# An antibody Fv interface with a putative transcriptional regulator from Actinomycetes

A leucine near the C terminus of the target, a putative transcriptional regulator from Actinomycetes, offered the starting antibody both a side chain to pack against and a backbone to hydrogen-bond with. Around it lay a largely helical surface rich in aspartate, alanine and valine. All structures were modeled, and each verdict on binding is a prediction drawn from the modeled interface, not a measurement.

Target sequence: MTIIDRMSRRGYAAGMSGVIDETHPGADELRLSAVLAALSDPARLAAVRALAAVDEVACTELQQRAGLTIGRSTFSYHQRVLREAGVLQARVRGARRMLSLRRDDLDANFPGLLDAVLDTAAEKL

Starting Fv: VH: QVQLVESGGGVVQPGRSLRLSCAASGFTVEDYIMHWVRQTPDRGLEWVAIIAGQSGMKFYADSVKGRFTISRDNYKNTLYLQMNSLRAEDTAVYFCARVSLRYNSRNGMAYWGQGTLVTVSS VL: DIQMTQSPSTLSASVGDRVTITCRASQSISSYLAWYQQKPGKAPKLLIYKASTLQTGVPSRFSGSGSGTEFTLTISGLQPDDFVTYYCLQLRAPHTFGQGTKVEIK

Computed backbone of the complex, before any changes:
């Protein structure tokens, strides 16, 4: 399998909501251990929970809300960890960069995982 | 017991403002995704606004964007809807609602208040 | 926006009947659909979420099915309290309700 073939499987193709503008693993490349590691950080878990409230949100809006206690470079690191694990994706819609959870891919590969993460009482974890 | 009680409805003229309140008991409003939904006999149910739990992120239906603001006071455990520049088509019964589990908006709204009537007429 | 179309708008039935209400989405919503019941003068009550999952405390005579663009609510053995209005709600995108189905006694 060539490098170009791997890039094609990683979802470079435009989706219904716009053009994917950053690399992430394809749906057949998701690994449970990588997803769990990405979700294990409190800031990343909070970002995932915020994204789960909506379909898409502008990257600047999510960073602003999640960044109230962390800096911009730290937020960019966390976003990259989530994206490289396959938990979220970025799409360009007009002039804006939009973030969303890869719900269908996560649900297909790991049935029930995302729901369990999103339905757990926050203060007891 | 989870309970939601809306208040602040009334009759107002077009172009005026009104603030709705939703007093919550049995849970902490900051912990849950909360919604406003409105209903008219001829248009049925219409989602109006959402506020995400811990993050406080807010989103609006296109019909109210720029005019309505969802907010909460975590000390008073109360959800608000500030409605500015009211129009006749904003006449409806307004409900506040909470999701069944904390962070997942896609499981729907399991707990509802009984609603408060807003009438916008000249 | 995703439009939801319910059918029928009105349904006549008798106590004990099995009835089916359909919602069609203008584009795929995967399984992100809820069904609500609303009695006159009351708030909506959640019956089913994620297309087929019964909400806690809802009688088992209610069931849901479907995915993608076509969804059904089935009520097996209608009871007197079931002659009310039902709504579907899509939850994938900015939330939109169907226009409702009124179930009337024959």
């Amino acid at each position: 399998m060539t490098i170009i073939d791997r890039m094609s499987r990683r979802g470079y193709a435009a989706g219904m909501s716009g053009v994917i503008d950053e690399t992430h693993p394809g749906a057949d490349e998701l690994r449970l251990s990588a997803v769990l590691a990405a979700l294990s950080d409190p800031a990343r878990l909070a970002a995932v929970r915020a994204l789960a409230a909506v379909d898409e949100v502008a990257c600047t809006e999510l960073q602003q809300r999640a960044g109230l206690t962390i800096g911009r470079s730290t937020f960019s690191y966390h976003q990259r960890v989530l994206r490289e694990a396959g938990v979220l994706q970025a799409r360009v819609r007009g002039a804006r960069r939009m973030l969303s959870l890869r719900r269908d891919d996560l649900d297909a590969n790991f049935p029930g995982l995302l729901d369990a993460v999103l339905d757990t009482a926050a203060e007891k974890l | 017991q989870v309970q939601l009680v809306e208040s602040g409805g009334g009759v107002v003229q077009p172009g005026r403002s009104l603030r709705l309140s939703c007093a919550a008991s049995g849970f902490t409003v900051e912990d849950y995704i909360m919604h406003w939904v409105r209903q008219t006999p001829d248009r049925g149910l219409e989602w109006v606004a959402i506020i995400a739990g811990q993050s406080g992120m807010k989103f609006y239906a296109d019909s109210v964007k720029g005019r309505f603001t969802i907010s909460r006071d975590n000390y008073k455990n109360t959800l608000y809807l500030q409605m500015n520049s009211l129009r006749a088509e904003d006449t409806a019964v307004y409900f506040c609602a909470r999701v069944s589990l904390r962070y997942n908006s896609r499981n729907g709204m399991a707990y509802w208040g009984q609603g408060t009537l807003v009438t916008v007429s000249s | 926006d995703i439009q939801m179309t319910q059918s029928p708008s009105t349904l006549s039935a008798s106590v004990g009947d099995r009835v089916t209400i359909t919602c069609r989405a203008s584009q795929s919503i995967s399984s992100y659909l809820a069904w609500y019941q609303q009695k006159p003068g009351k708030a909506p009550k959640l019956l089913i979420y994620k297309a087929s999952t019964l909400q806690t405390g809802v009688p088992s005579r209610f069931s849901g099915s479907g995915s993608g663009t076509e969804f059904t609510l089935t009520i097996s053995g209608l009871q007197p309290d079931d002659f009310v209005t039902y709504y579907c709600l899509q939850l994938r995108a900015p939330h939109t309700f169907g226009q409702g189905t009124k179930v009337e006694i024959k």

HC and LC mark residues of the antibody's heavy and light chains, and numbering is sequential along each chain. Each mutant was made from, and compared with, the best design so far.

## The charged patch and its surroundings

The first mutant combined HC Ser55Asp with HC Arg106Gly. The serine had grazed target Ala50 and Arg65, while the arginine had formed a salt bridge with target Asp55 and rested against the like-charged target Arg103. The calculation disfavored the pair. No reliable pose emerged, so loss of the salt bridge was only a plausible cause.

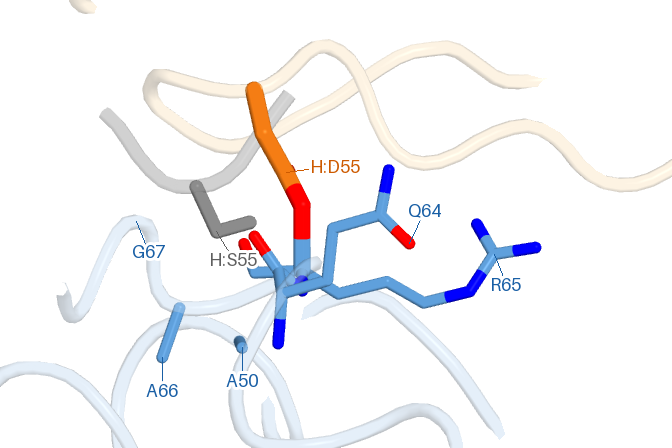
HC Ser55Asp is shown near target Ala50 and Arg65, with the old side chain gray, the new one orange and target residues blue. Throughout, dashed lines are the polar contacts of just the one model drawn; the description keeps to bonds found in a majority of the models.

HC Leu101Glu and HC Asn104Ser both altered CDR-H3. The leucine had lain against target Asp119, and the asparagine had hydrogen-bonded to target Asp115 while touching target Leu118. The result was a large predicted loss. The new contacts were uncertain, but a glutamate could have repelled the aspartates, and serine may have been too short to replace the amide.

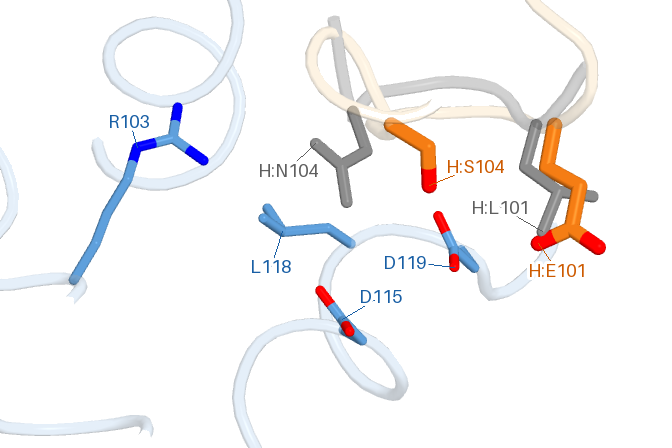
HC Asn104Ser and HC Leu101Glu are overlaid on the earlier pose beside target Asp115, Leu118 and Asp119.

HC Ser55Gln, at the faint contact with target Ala50 and Arg65, was paired with HC Asn104Tyr, at the contact with target Asp115 and Leu118. Together they were predicted to destabilize the complex greatly. The mutant could not be placed with confidence, but an aromatic ring may have been too bulky for the asparagine's position.

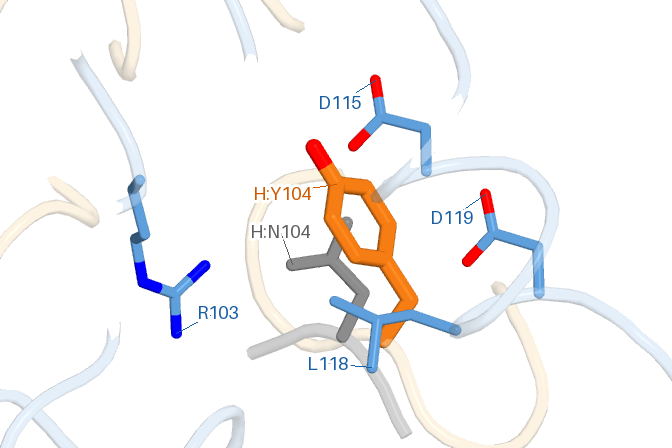
HC Asn104Tyr is overlaid on the earlier pose near target Asp115 and Leu118.

HC Leu101Val shortened the side chain lying against target Asp119, and LC Arg92Gln removed the charge paired with target Asp104. This mutant was expected to be a weaker binder. Its geometry was unresolved, and either reduced reach or the missing salt bridge could have been responsible.

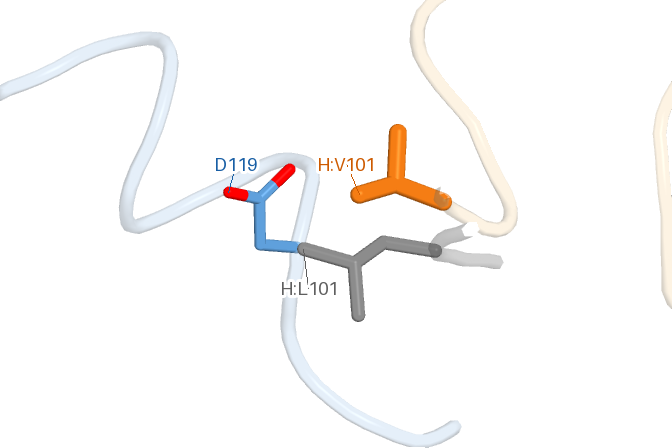
HC Leu101Val is shown beside target Asp119.

## CDR-H2 and the tip of CDR-H3

HC Met57Thr came with HC Ser105Leu. The methionine had nestled among target Ala50, Val57 and Arg65, and the serine had touched target Ala53 and hydrogen-bonded to the backbone of target Ala52 and Ala53. The calculation strongly disfavored this mutant and gave no dependable pose. Leucine may have crowded the target backbone, while threonine lacked methionine's reach.

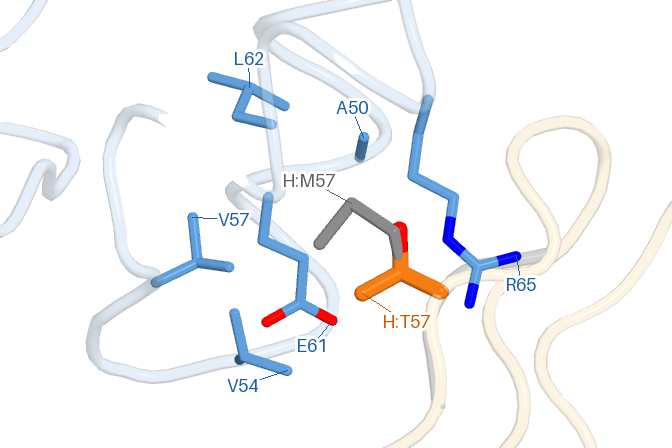
HC Met57Thr is overlaid on the earlier pose among target Ala50, Val57 and Arg65.

In the next mutant, HC Met57Val replaced the same methionine, and HC Tyr103Trp enlarged a residue that had packed against target Arg49 and Leu118 and shared a backbone hydrogen bond with the latter. A predicted loss followed. The contacts could not be established, though a short, branched valine may have fitted its surface poorly, and the larger ring may also have contributed.

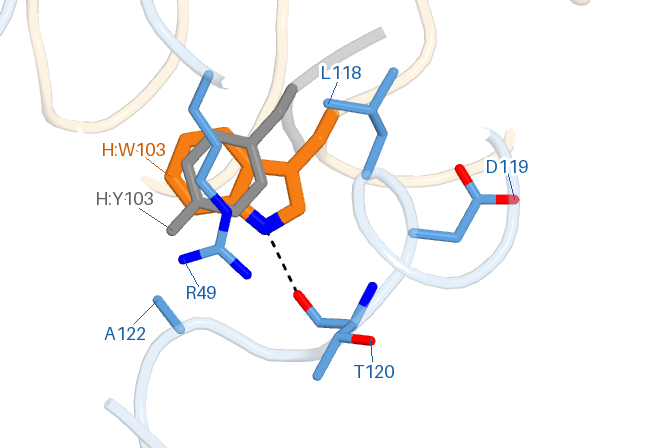
HC Tyr103Trp is shown with target Arg49 and Leu118.

HC Asn104Gly, made alone, deleted the side chain that had met target Asp115 and Leu118. It was predicted to destabilize the complex severely. Although no trustworthy pose resulted, this mutant isolated the position. Taken with the serine and tyrosine mutants, it suggested that asparagine's size and hydrogen bonding suited this spot; glycine may also have loosened the loop.

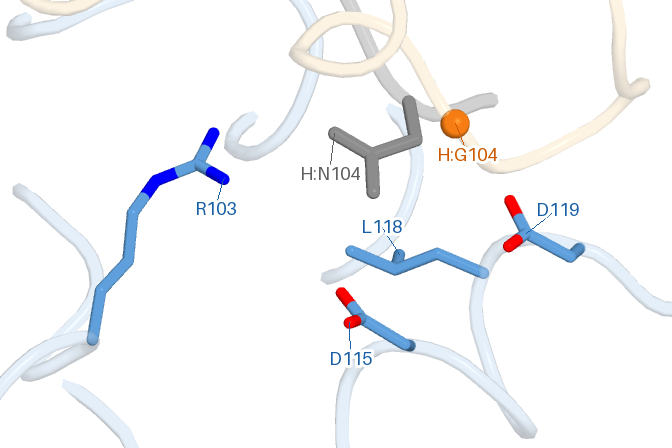
HC Asn104Gly is overlaid on the earlier pose next to target Asp115 and Leu118.

HC Gly56Tyr added a ring where the antibody backbone had hydrogen-bonded to target Arg65, and HC Tyr103Arg replaced the ring lying against target Arg49 and Leu118. The combination was disfavored by the calculation, and its placement was uncertain. The new arginine may have repelled target Arg49, or the CDR-H2 turn may have needed glycine's flexibility.

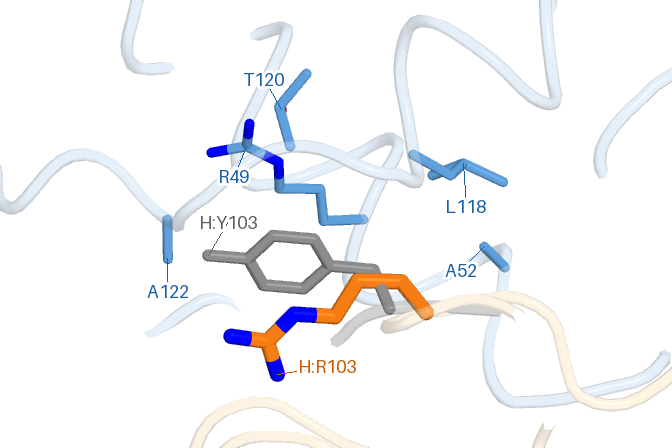
HC Tyr103Arg is shown near target Arg49, Ala52 and Leu118.

HC Met57Lys and HC Tyr103Asn changed the residues packed against target Ala50, Val57 and Arg65 and against target Arg49 and Leu118, respectively. A weaker binder was expected. Without a credible pose the cause remained open, but both changes reduced hydrophobic character, and lysine would have brought a positive charge near target Arg65.

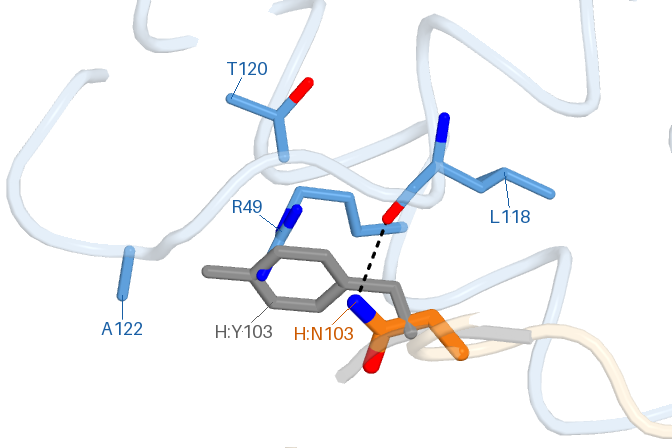
HC Tyr103Asn is shown with target Arg49 and Leu118.

HC Ser105Trp replaced the serine bonded to the backbone of target Ala52 and Ala53, while LC Ser30Tyr replaced one that had only brushed target Asp104. The predicted loss was large. No new contacts could be assigned, but the result echoed the leucine mutant and suggested little room for bulk at HC position 105.

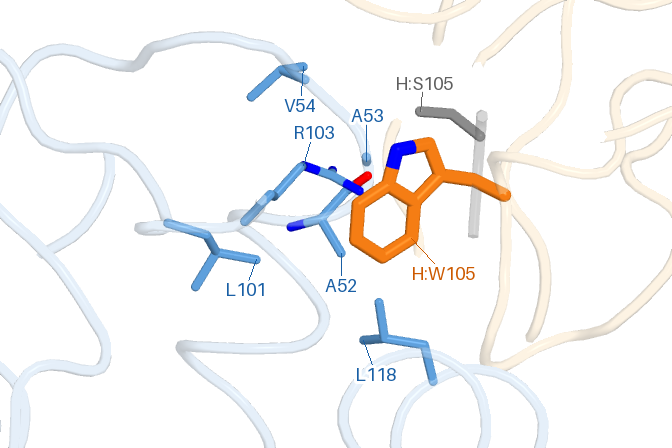
HC Ser105Trp is overlaid on the earlier pose near target Ala52, Ala53 and Arg103.

HC Ala52Ser, at a marginal contact with target Ala53, was combined with HC Ser105Pro, which removed the hydroxyl facing target Ala52 and Ala53. The calculation favored this mutant, and it replaced the starting Fv as the best design so far. HC Pro105 sat against target Ala52, whereas HC Ser52 only skimmed target Ala50 and Ala53.

The pose also shifted. HC Arg106 left target Arg103 and gained a salt bridge with target Asp107, and HC Phe59 reached target Asp55, although HC Lys58 approached the like-charged target Arg65. The serine's hydrogen bonds thus appeared dispensable. A compact proline may have set the loop for better charge pairing, but neither change was tested alone.

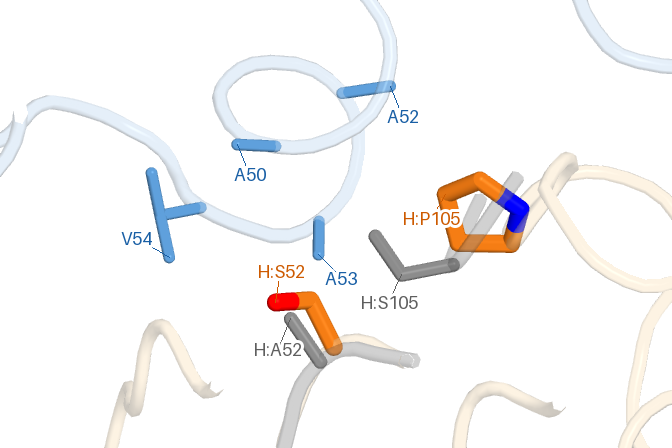
HC Ser105Pro and HC Ala52Ser are shown with target Ala50, Ala52 and Ala53.

## The target aspartates and the light chain

HC Phe59Tyr added a hydroxyl to the ring resting on target Val54 and Asp55, and LC Arg92Tyr replaced the salt-bridge partner of target Asp104. The mutant was expected to be a much weaker binder, and its pose was unreliable. As with the earlier glutamine, losing the LC charge was a possible cause, though the added hydroxyl might also have fitted badly.

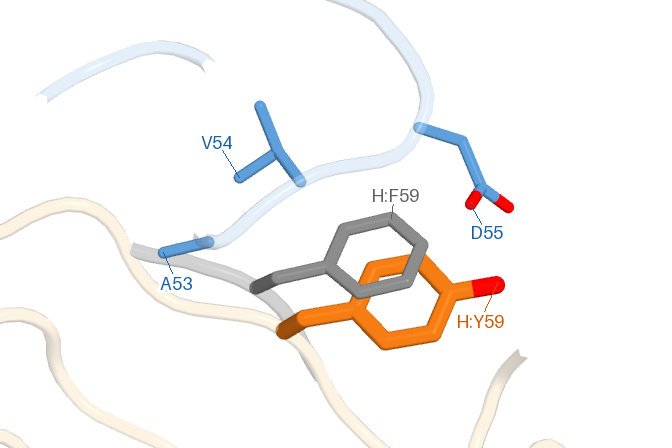
HC Phe59Tyr is shown beside target Ala53, Val54 and Asp55.

HC Leu101Arg changed only the residue lying against target Asp119. It produced a predicted gain and was carried forward. The arginine still packed against that aspartate, with no salt bridge evident in this model, so the contacts alone did not explain the gain. A long, positive side chain probably complemented the acidic surface, consistent with the earlier glutamate and valine mutants.

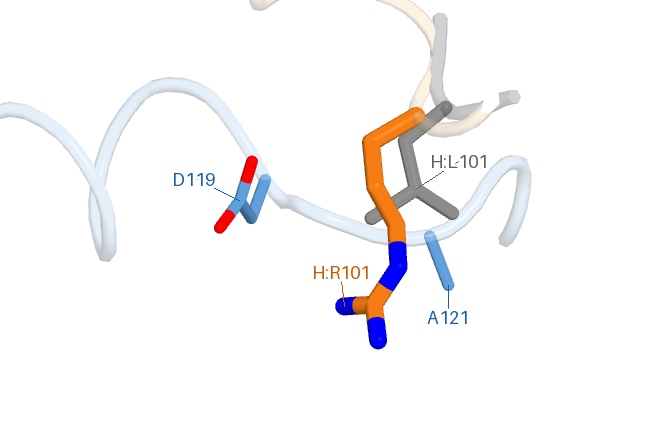
HC Leu101Arg is shown with target Asp119 and Ala121.

LC His95Arg altered a residue that had made no consistent contact with the target. It was predicted to destabilize the complex. The arginine scarcely reached target Ala53. Elsewhere, gains included a salt bridge from HC Arg101 to target Asp119, but HC Asn104, HC Arg106 and LC Tyr32 lost packing against target Asp119, Leu114 and Asp107, respectively. A large side chain with no acidic partner may have unsettled its neighbors.

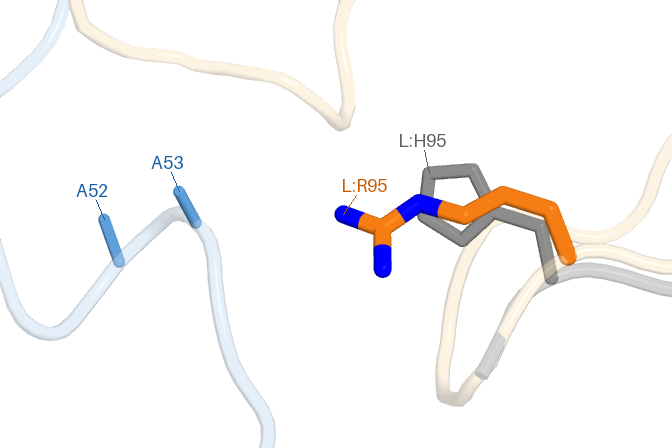
LC His95Arg is shown near target Ala52 and Ala53.

LC Lys50Ser removed the lysine that had formed a salt bridge with target Asp115. This single change was strongly disfavored by the calculation. The serine made no lasting target contact, and some HC packing disappeared, including that of HC Arg106 against target Leu114. A new salt bridge between HC Arg101 and target Asp119 did not compensate, suggesting that the lysine was an anchor.

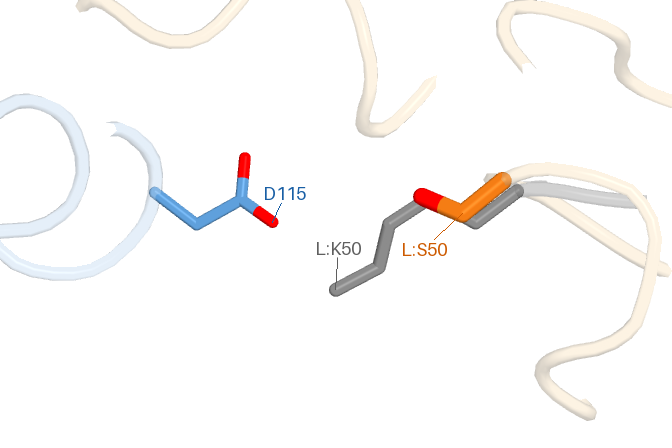
LC Lys50Ser is shown beside target Asp115.

## The heavy-chain packing surfaces

HC Gln54Phe changed a residue with no stable target contact, and HC Met57Phe changed one that had spanned target Ala50, Val57, Glu61 and Arg65. The pair gave a predicted loss. HC Phe54 found no steady partner, and HC Phe57 retained only target Val57 and Arg65, while packing elsewhere was both gained and lost. A rigid ring probably followed this surface less well than flexible methionine.

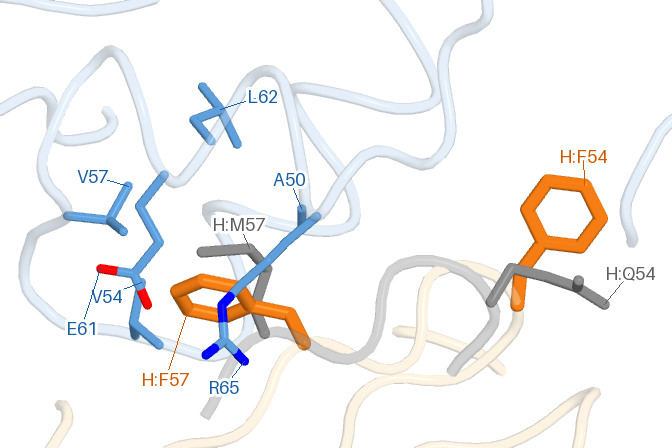
HC Met57Phe and HC Gln54Phe are shown with target Ala50, Val57, Glu61 and Arg65.

HC Phe59Gly removed the ring on target Val54 and Asp55, and HC Tyr103Met replaced the ring on target Arg49 and Leu118. These changes were predicted to stabilize the complex, and both were kept. HC Gly59 hardly met target Val54. HC Met103 no longer packed against target Leu118 but preserved the backbone hydrogen bond to it and the contact with target Arg49.

Nearby, HC Arg101 formed a salt bridge with target Asp119 and HC Arg102 settled against target Asp119 and Thr120, while HC Asn104 lost its packing against that aspartate. Shedding aromatic bulk may have let CDR-H3 seat better, although the contributions of the two changes could not be separated.

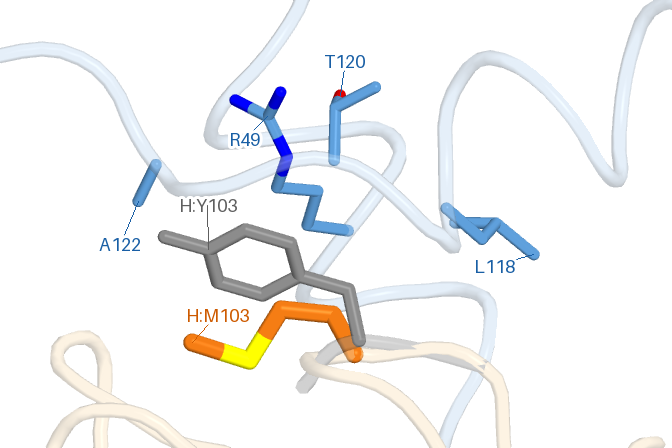
HC Tyr103Met is shown with target Arg49, Leu118 and Thr120.

## The interface as a whole

The best design overall carried HC Ala52Ser, Phe59Gly, Leu101Arg, Tyr103Met and Ser105Pro, with the LC unchanged. It was expected to be a much stronger binder than the starting Fv, although its interface was modeled with only moderate confidence.

Final Fv: VH: QVQLVESGGGVVQPGRSLRLSCAASGFTVEDYIMHWVRQTPDRGLEWVAIISGQSGMKGYADSVKGRFTISRDNYKNTLYLQMNSLRAEDTAVYFCARVSRRMNPRNGMAYWGQGTLVTVSS VL: DIQMTQSPSTLSASVGDRVTITCRASQSISSYLAWYQQKPGKAPKLLIYKASTLQTGVPSRFSGSGSGTEFTLTISGLQPDDFVTYYCLQLRAPHTFGQGTKVEIK

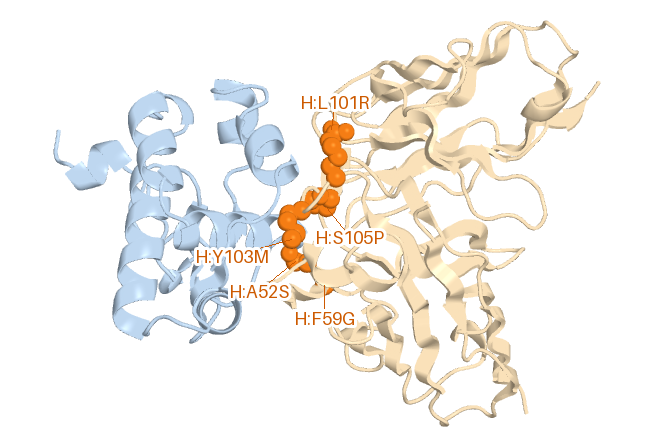
The whole final complex is shown with the target pale blue, the binder pale orange and side chains that differ from the start as orange spheres.

The predictions favored positive side chains facing the target's aspartates. Single changes supported LC Lys50 opposite target Asp115 and HC Arg101 opposite target Asp119. HC Arg106, which finally paired with target Asp107 and Asp115, and LC Arg92, paired with target Asp104, fitted the pattern but were changed only in double mutants.

In CDR-H3, the calculation preferred asparagine at HC position 104, where it finally hydrogen-bonded to target Asp115, Asp119 and the Leu118 backbone. With less certain individual credit, it favored a compact proline at HC position 105 and a flexible, nonpolar methionine at HC position 103. In CDR-H2, the favored designs kept HC Gly56 bonded to target Arg65 and HC Met57 spread over the patch around target Ala50 and Val57.

The predictions argued against replacing HC Asn104, neutralizing the partners of the aspartates, or adding arginine at LC position 95, where it met no acid. The double mutants also cautioned against bulk at HC position 105 and against short, charged or aromatic substitutes for HC Met57.